Client: The target is a bacterial HIT family protein: MNDFYCEQVIPGKVKVEIIFETDEVMAFYHTDPFWEKHVVIISKAHIDSLSSYPNTAKLNFDFFEAIRLVTKMFEENYGGCRISSNIGSYQSSKHLHWYVHYGARLRAENGERIKM

The starting antibody Fv is: VH: QVQLVQSGAEVKKPGASVKVSCKASGYTFTDYQAHWVRQAPGQGLEWMGTIFIKNGATNYAQKFQGRVSMTRDTSTSTVYMELSSLRYEDTAVYYCARYRFVIRRRRKGFGLTLDNYWGQGTLVTVSS VL: QSVLTQPASVSGSPGQSITISCTGTSSEVVSLNDVSWYQQHPGKAPKLMIYEVSNRQSGVSSRFSGSKSGNTASLTISGLQAEDEADYYCFSIVSPNQYVFGGGTKLTVL

In silico complex, binder last:
């Protein structure tokens, strides 16, 4: 299973700027962002994607609290944001995440940088 | 420590324009809004508009639409407010204020905190 | 007239508690979920005291608290002290991308 978050981020092998963290979830700035401002919110447990989401009270609360705070921060600082989650063939890493993002796209869907 | 330093007092004639600057020093980030607020002598605070520093997008109070222009120069950490077609009632102290929200750990979980700093104010006098 | 209405003045004696109100004049337009409170002493720039209804800014005394009920926000100052004598303003978004200050309240400490 290819899981960059479980293998590199959560154990601390890749350093990230953490902005929110509980026992269940973690939010941080993407190290190689797709957009000018790009926050990633992940489950700490391995969950393939939103389509495999376990419906547990603590995980629900922690995800939506992170989402609420990050989207409010983006709206106040940048005027708005978009939120997305990649599922199935759209995932390069099989791990449940939310992207909260603002600004111009910096990388194509295939990961290559877009010339600005 | 963040400081916001505004340009000096100005005296202008009716019909002229004024451009007030506000320079940030200390920690400077592009991740904030700058608001402009004025206060006529003996009067309350009046919001004029805001600018998002990252992309330069502006929102102006309806009262000032067409007369106000807010810009920024990220290389010098400076925001500007220009007010045109000045009238006697535009005599006021003009303030810049920086607003930046940050997620911080609190005693009970996480919450938004507001980094808010004000400039010292710039007196603009409109006089014949 | 501001769409946010404050009393023109309030007064209290040292040690007392006082409350300053800020009421939206069009209750269906003004939610006040983002209201903040500013203190201004003469000749000084305003100072943020409370943001998002009830969050106290860093370095602000716990004697200051904020609350909201319906379309009215309130700033409460307990244990009044002489240095609390100032003008107080509420500030809120009132429609998309439009902010307004309340008319201000002069607090006198007798």
């Amino acid at each position: 299973m290819n899981d960059f978050y479980c293998e590199q981020v959560i154990p601390g092998k890749v350093k990230v700027e953490i902005i929110f963290e509980t026992d269940e979830v973690m939010a941080f700035y993407h190290t190689d962002p797709f957009w000018e401002k790009h926050v990633v919110i992940i489950s700490k447990a391995h969950i393939d994607s939103l389509s495999s989401y376990p419906n547990t009270a603590k995980l629900n609360f922690d995800f939506f609290e992170a989402i609420r705070l990050v989207t409010k921060m983006f709206e106040e600082n940048y005027g708005g944001c978009r939120i997305s989650s990649n599922i199935g063939s759209y995932q390069s890493s099989k791990h449940l995440h939310w992207y909260v993002h603002y600004g111009a796209r910096l990388r194509a869907e295939n990961g290559e940088r877009i010339k600005m | 420590q963040v400081q916001l330093v505004q340009s000096g007092a100005e005296v202008k004639k009716p019909g002229a324009s004024v451009k007030v600057s506000c320079k940030a020093s200390g920690y400077t980030f592009t991740d904030y809004q700058a608001h402009w607020v004025r206060q006529a002598p003996g009067q309350g605070l009046e919001w004029m508009g805001t600018i998002f520093i990252k992309n330069g997008a502006t929102n102006y109070a309806q009262k000032f639409q067409g007369r106000v222009s807010m810009t920024r120069d990220t290389s010098t950490s400076t925001v500007y407010m220009e007010l045109s077609s000045l009238r006697y009632e535009d005599t006021a102290v003009y303030y810049c204020a920086r607003y930046r929200f940050v997620i911080r750990r609190r005693r009970k979980g996480f919450g938004l905190t507001l980094d808010n700093y004000w400039g010292q104010g710039t007196l603009v006098t409109v006089s014949s | 007239q501001s769409v946010l209405t404050q009393p023109a003045s309030v007064s209290g004696s040292p040690g007392q508690s006082i409350t300053i109100s800020c009421t939206g004049t069009s209750s269906e337009v003004v939610s006040l979920n983002d209201v903040s409170w500013y203190q201004q002493h003469p000749g000084k720039a305003p100072k943020l005291m409370i943001y998002e209804v009830s969050n106290r800014q860093s370095g602000v005394s716990s004697r200051f608290s904020g609350s909201k009920s319906g379309n009215t926000a309130s700033l409460t100052i307990s244990g009044l002290q002489a240095e609390d004598e100032a003008d107080y303003y509420c500030f809120s978004i009132v429609s998309p991308n439009q902010y307004v200050f309340g008319g201000g309240t002069k607090l006198t400490v007798l």

Where is the site?

Consultant: It centers on the target's helical residues Leu69, Val70, Lys72, Met73, Glu76, Asn77 and Tyr78. Strands contribute Ile19, Phe20, Glu21, Lys37 and Tyr102, and loops add Glu36 and Gly79. Numbering is sequential along each chain; antibody residues carry VH or VL, and all others are the target's. Every structure, gain, loss and tie here is a computational estimate, not a measurement.

Client: VH Asp31 in CDR-H1 forms a salt bridge with Lys37 and both hydrogen-bonds to and rests against Tyr78. Is VH Asp31Ser predicted to hold the target more firmly than the starting design?

Consultant: No, far less firmly, and no reliable binding arrangement emerges. Serine is shorter and uncharged, so it probably cannot replace the carboxylate's hold on Lys37.

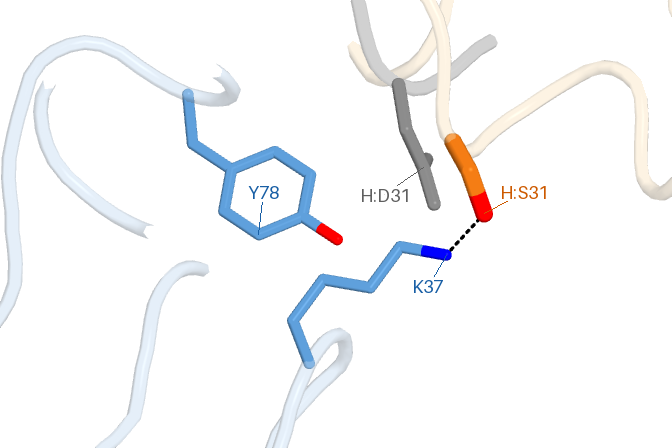
VH Asp31Ser beside target Lys37 and Tyr78, with the old side chain gray, the new one orange and target residues blue. Throughout, dashed lines are the polar contacts of just the one model drawn; the description keeps to bonds found in a majority of the models.

Client: In CDR-H3, VH Phe110 lies against Ile19, Phe20 and Glu21, while VH Gly111 grazes Leu69. Does VH Asp31Met+Phe110Trp+Gly111Leu compromise predicted recognition?

Consultant: Yes, severely. The tryptophan keeps the strand contacts and hydrogen-bonds to Glu21's backbone, but neither methionine nor leucine settles on the target. Losing the aspartate is again a plausible cause.

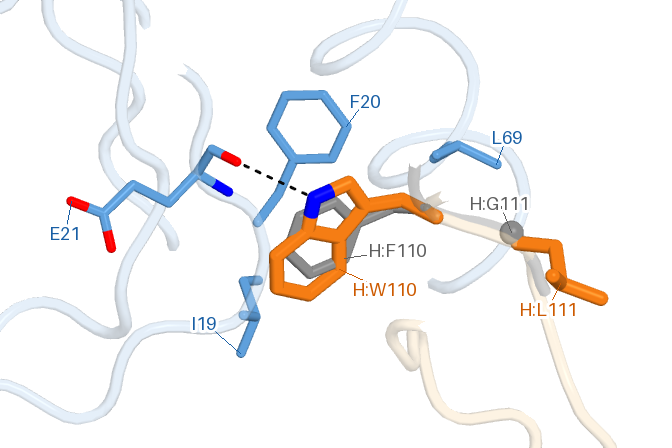
VH Phe110Trp+Gly111Leu with target Ile19, Phe20, Glu21 and Leu69.

Client: VH Ile103 in CDR-H3 nestles among Ile19, Leu69, Val70 and Met73. Is VH Asp31Thr+Ile103Thr+Phe110Trp a predicted improvement?

Consultant: No, a large step backward, with no dependable placement. It removes the aspartate's charge and puts a polar group on a hydrophobic patch; either could hurt.

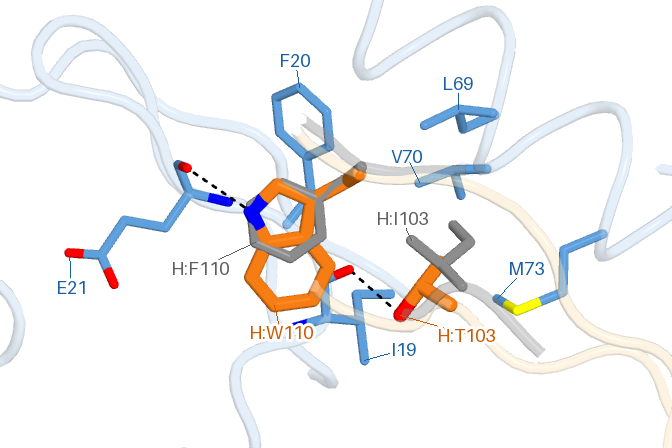
VH Ile103Thr+Phe110Trp with target Ile19, Phe20, Leu69, Val70 and Met73.

Client: VH Phe52 in CDR-H2 covers Asn77, Tyr78 and Gly79. Does VH Phe52Tyr+Phe110Tyr undermine the modelled binding?

Consultant: Yes, badly. Each ring gains only a hydroxyl, yet the complex becomes too uncertain to show which substitution matters.

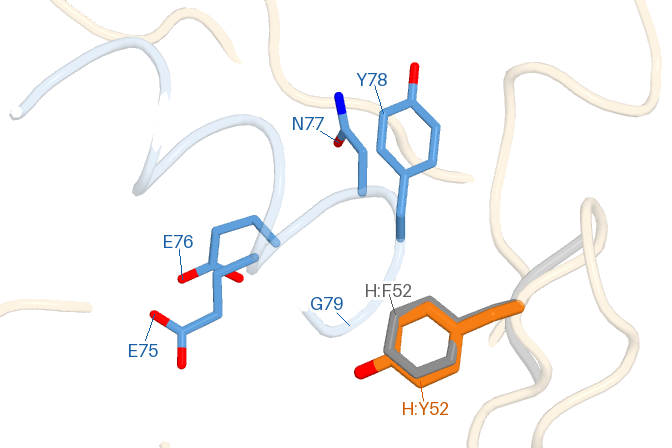
VH Phe52Tyr near target Asn77, Tyr78 and Gly79.

Client: What is the predicted net effect of VH Phe52Tyr+Phe110Tyr+Gly111Ser, which also replaces the glycine near Leu69?

Consultant: A large loss, again without a trustworthy structure. The serine does not rescue the tyrosine pair.

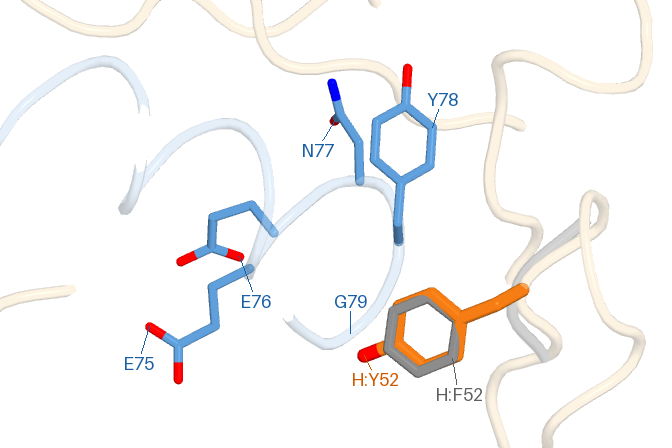
VH Phe52Tyr beside the target's Glu75 to Gly79 stretch.

Client: VH Tyr32 in CDR-H1 brushes Asn77. VH Phe101 in CDR-H3 leans on Glu76, and its backbone hydrogen-bonds to Asn77. Is VH Tyr32Asn+Phe101Trp expected to bind more firmly?

Consultant: Yes, more firmly, and it becomes the current lead. Both positions keep their contacts. The larger ring might cover Glu76 better, but this round cannot separate the two substitutions.

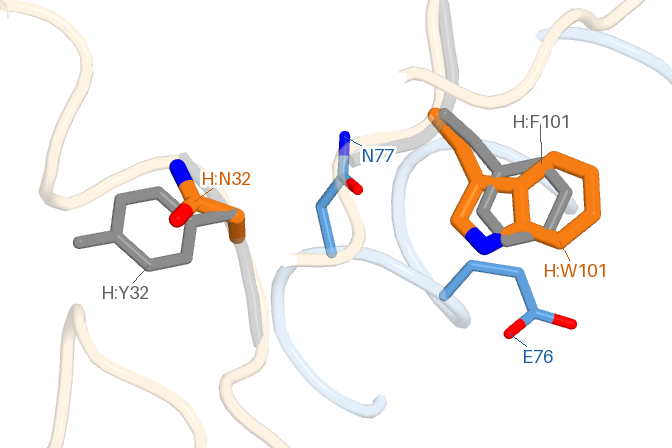
VH Tyr32Asn+Phe101Trp with target Glu76 and Asn77.

Client: VH Leu112, near VH Phe110 in CDR-H3, rests on Lys72 and Met73. Does VH Phe110Val+Leu112Val compromise the current lead's predicted recognition?

Consultant: Yes, greatly. VH Val110 touches Phe20 and Leu69 but gives up Ile19 and Glu21, while VH Val112 touches Leu69 and Lys72 but loses Met73. Valine is probably too short to span these surfaces.

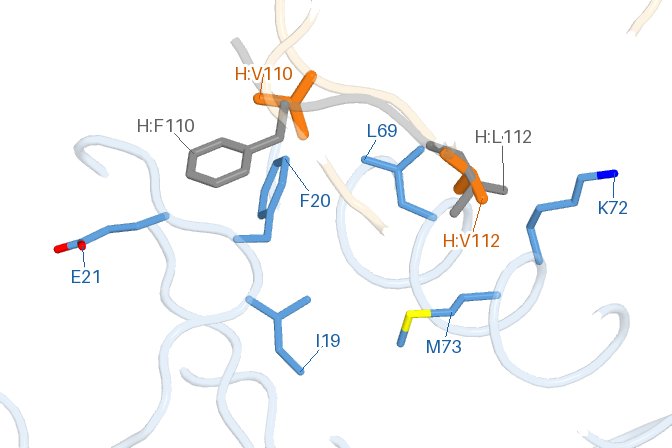
VH Phe110Val+Leu112Val with target Ile19, Phe20, Glu21, Leu69, Lys72 and Met73.

Client: VH Phe52Asn+Ile103Gln+Gly111Ser replaces the ring over Tyr78, the isoleucine on Leu69, Val70 and Met73, and the glycine near Leu69. Is that a predicted improvement?

Consultant: No, a major step backward, with no convincing complex. Polar amides are likely poor replacements for hydrophobic packing.

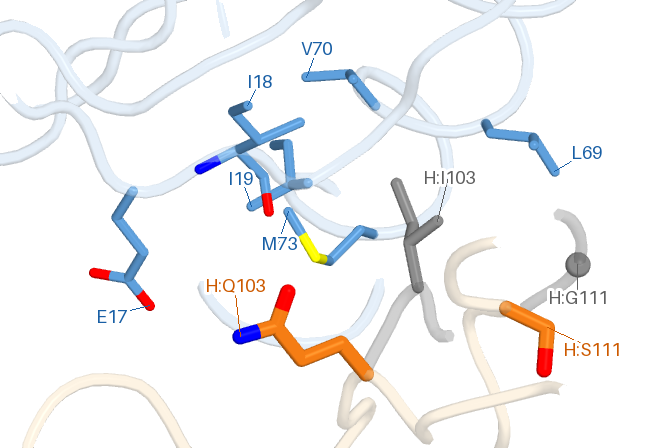
VH Ile103Gln+Gly111Ser overlaid on the earlier design's pose, with target Ile19, Leu69, Val70 and Met73.

Client: Does VH Phe52Gln alone, replacing the ring across Asn77, Tyr78 and Gly79, undermine the modelled binding?

Consultant: Yes, it undermines it. Glutamine retains only Tyr78, and VH Lys54 now lies near the like-charged Lys37. A flat hydrophobic ring seems to suit this stretch better than a flexible amide.

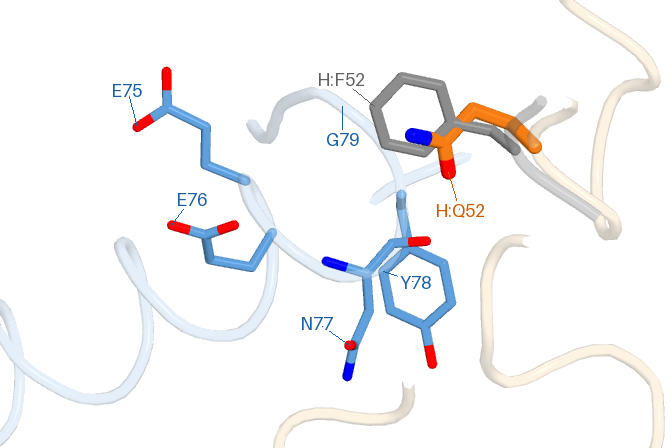
VH Phe52Gln with target Asn77, Tyr78 and Gly79.

Client: VH Asn32 only skims Asn77. What is the predicted net effect of VH Asn32Ala?

Consultant: A net gain, making this the current lead. Alanine also only skims Asn77, so the contacts offer no explanation. A small residue may help the loop settle.

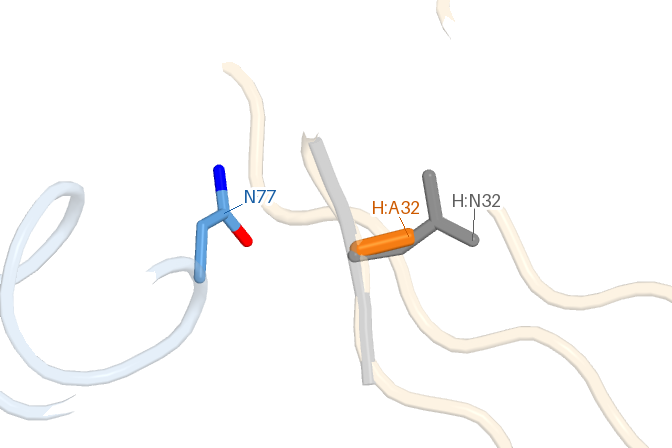
VH Asn32Ala beside target Asn77.

Client: In CDR-H3, VH Val102 grazes Met73 and VH Leu114 has no lasting target contact. Is VH Phe52Tyr+Val102Thr+Leu114Ala expected to bind more firmly?

Consultant: No, less firmly. All three positions engage the target much as before. VH Lys54 loses a salt bridge it makes to Glu36 in the current lead, but the cause of the decline is unclear.

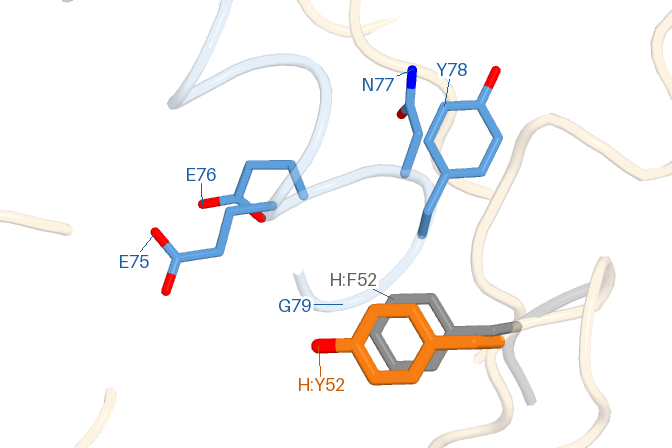
VH Phe52Tyr against target Asn77, Tyr78 and Gly79.

Client: VH Ala32 sits near Asn77, VH Phe110 on the strand, and VH Leu112 now on Leu69, Lys72 and Met73. Does VH Ala32Val+Phe110Tyr+Leu112Arg compromise predicted recognition?

Consultant: Yes, severely. Valine and tyrosine preserve their predecessors' contacts, but arginine keeps only Lys72. Trading hydrophobic packing for a positive charge beside lysine is the likeliest problem.

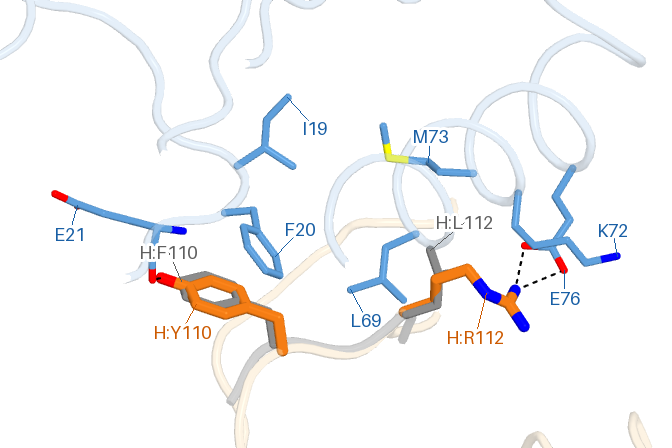
VH Phe110Tyr+Leu112Arg with target Ile19, Phe20, Glu21, Leu69, Lys72 and Met73.

Client: Is VH Ala32Val+Phe110Ile, changing the same residues by Asn77 and the strand, a predicted improvement?

Consultant: No, a large step backward. Isoleucine reaches only Phe20, and VH Lys54 loses its Glu36 salt bridge and nears Lys37. The missing ring may matter, though the valine could also crowd its loop.

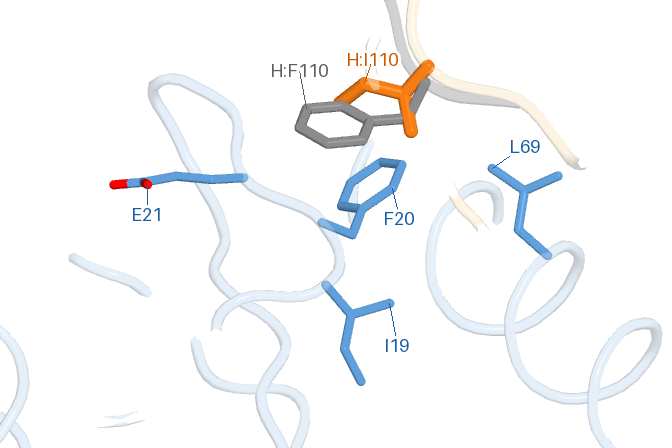
VH Phe110Ile with target Ile19, Phe20 and Glu21.

Client: VH Lys54 in CDR-H2 pairs with Glu36 and leans on Tyr78. Does VH Phe52Gly+Lys54Arg+Phe110Gln, which also removes the rings on Tyr78 and the strand, undermine the modelled binding?

Consultant: Yes, heavily, and the antibody shifts. Glycine makes no stable contact, glutamine moves to Leu69, and arginine lies on Tyr102, close to positive Lys37. Hydrogen bonds from VH Asp31 to Tyr78, VH Gln33 to Glu76 and VH Asn55 to Tyr102 disappear. The rings probably helped hold everything in register.

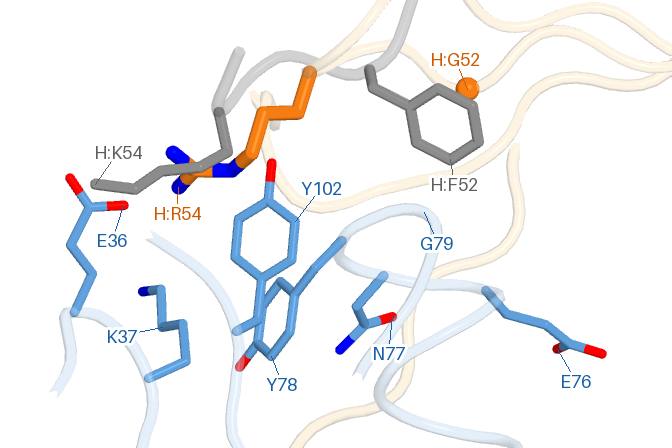
VH Phe52Gly+Lys54Arg with target Glu36, Lys37, Tyr78 and Tyr102.

Client: VH Thr30 in CDR-H1 grazes Tyr78, and VH Arg100 in CDR-H3 grazes Asn77. What is the predicted net effect of VH Thr30Ile+Phe52Val+Arg100Lys?

Consultant: A large loss. Isoleucine and lysine only brush Asn77, while valine keeps Tyr78 and Gly79 but loses Asn77. Reduced coverage at VH position 52 may contribute.

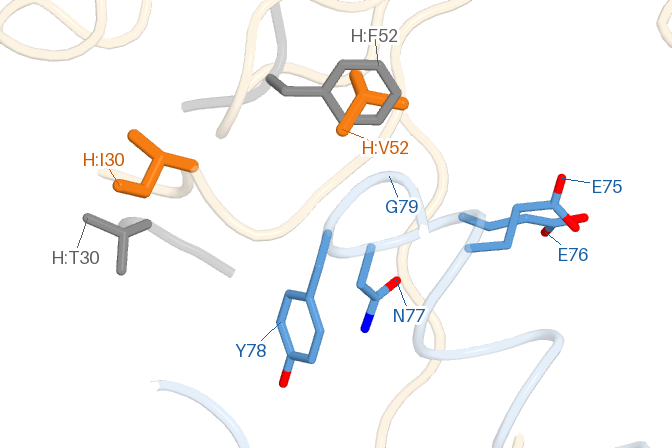
VH Thr30Ile+Phe52Val with target Asn77, Tyr78 and Gly79.

Client: VH Gln33 in CDR-H1 hydrogen-bonds to Glu76's backbone, and VH Trp101 rests on that residue. Is VH Gln33Ser+Trp101Tyr+Phe110Arg expected to bind more firmly?

Consultant: No, less firmly. Tyrosine keeps the tryptophan's contacts and adds Met73, but serine loses the hydrogen bond and arginine touches only Phe20. The VH Lys54 salt bridge also goes. Several small losses may add up.

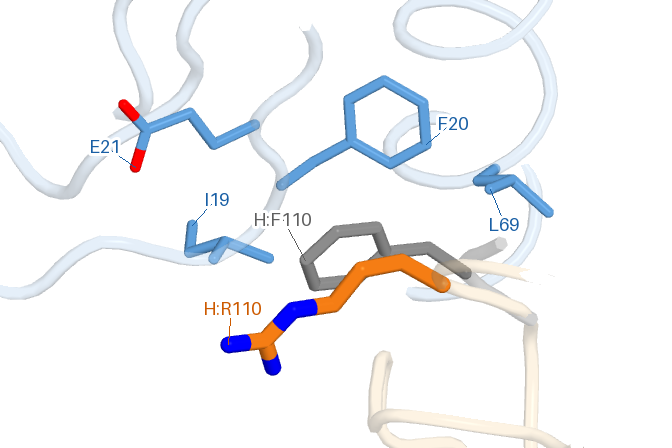
VH Phe110Arg with target Ile19, Phe20 and Glu21.

Client: VH Gln33Thr+Lys54Leu+Phe110Tyr alters the partners of Glu76's backbone, Glu36 and the strand. Does it compromise predicted recognition?

Consultant: No, recognition improves, and it becomes the current lead. Threonine settles against Asn77, and leucine against Lys37, Tyr78 and Tyr102. Tyrosine rests on Phe20 and hydrogen-bonds to Glu21's backbone, while VH Thr30 gains a hydrogen bond to Lys37. Neutral packing beside Lys37 may outweigh the lost salt bridge, though no substitution can be credited alone.

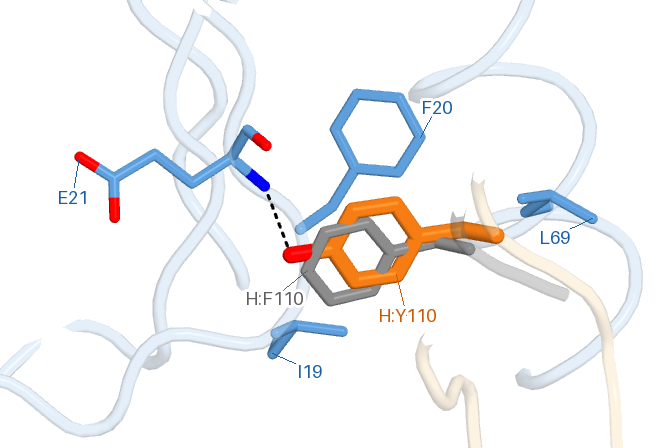
VH Phe110Tyr with target Ile19, Phe20 and Glu21.

Client: Which design is best overall?

Consultant: That one, with VH Tyr32Ala+Gln33Thr+Lys54Leu+Phe101Trp+Phe110Tyr relative to the start. It is predicted to be far better, and its interface is modelled with confidence.

Its sequence is: VH: QVQLVQSGAEVKKPGASVKVSCKASGYTFTDATAHWVRQAPGQGLEWMGTIFILNGATNYAQKFQGRVSMTRDTSTSTVYMELSSLRYEDTAVYYCARYRWVIRRRRKGYGLTLDNYWGQGTLVTVSS VL: QSVLTQPASVSGSPGQSITISCTGTSSEVVSLNDVSWYQQHPGKAPKLMIYEVSNRQSGVSSRFSGSKSGNTASLTISGLQAEDEADYYCFSIVSPNQYVFGGGTKLTVL

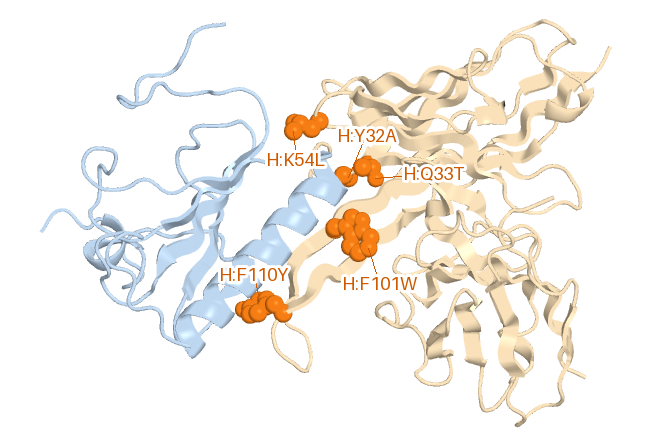
The final complex, with the target pale blue, the antibody pale orange and side chains that differ from the start as orange spheres.

Client: So what does this target want from a binder?

Consultant: The predictions favor an aspartate at VH 31 for Lys37 and Tyr78, and a phenylalanine at VH 52 across Asn77 to Gly79; single substitutions support both. They also favor alanine over asparagine at VH 32.

The remaining preferences rest on combined substitutions and modelled contacts. These point to hydrophobic VH Ile103 and VH Leu112 around Met73, and aromatic rings at VH 101 over Glu76 and VH 110 over Phe20. Neutral VH Thr33 and VH Leu54 suit the surface around Asn77 and Tyr78. VH Asn55 hydrogen-bonds to Tyr102, and VL Glu52 pairs with Lys72, although it sits near the like-charged Glu76.

The predictions argue against removing the VH 31 charge, replacing VH Phe52, dropping the ring at VH 110, shortening or polarizing the side chains around Met73, and placing positive charges beside Lys37 or Lys72.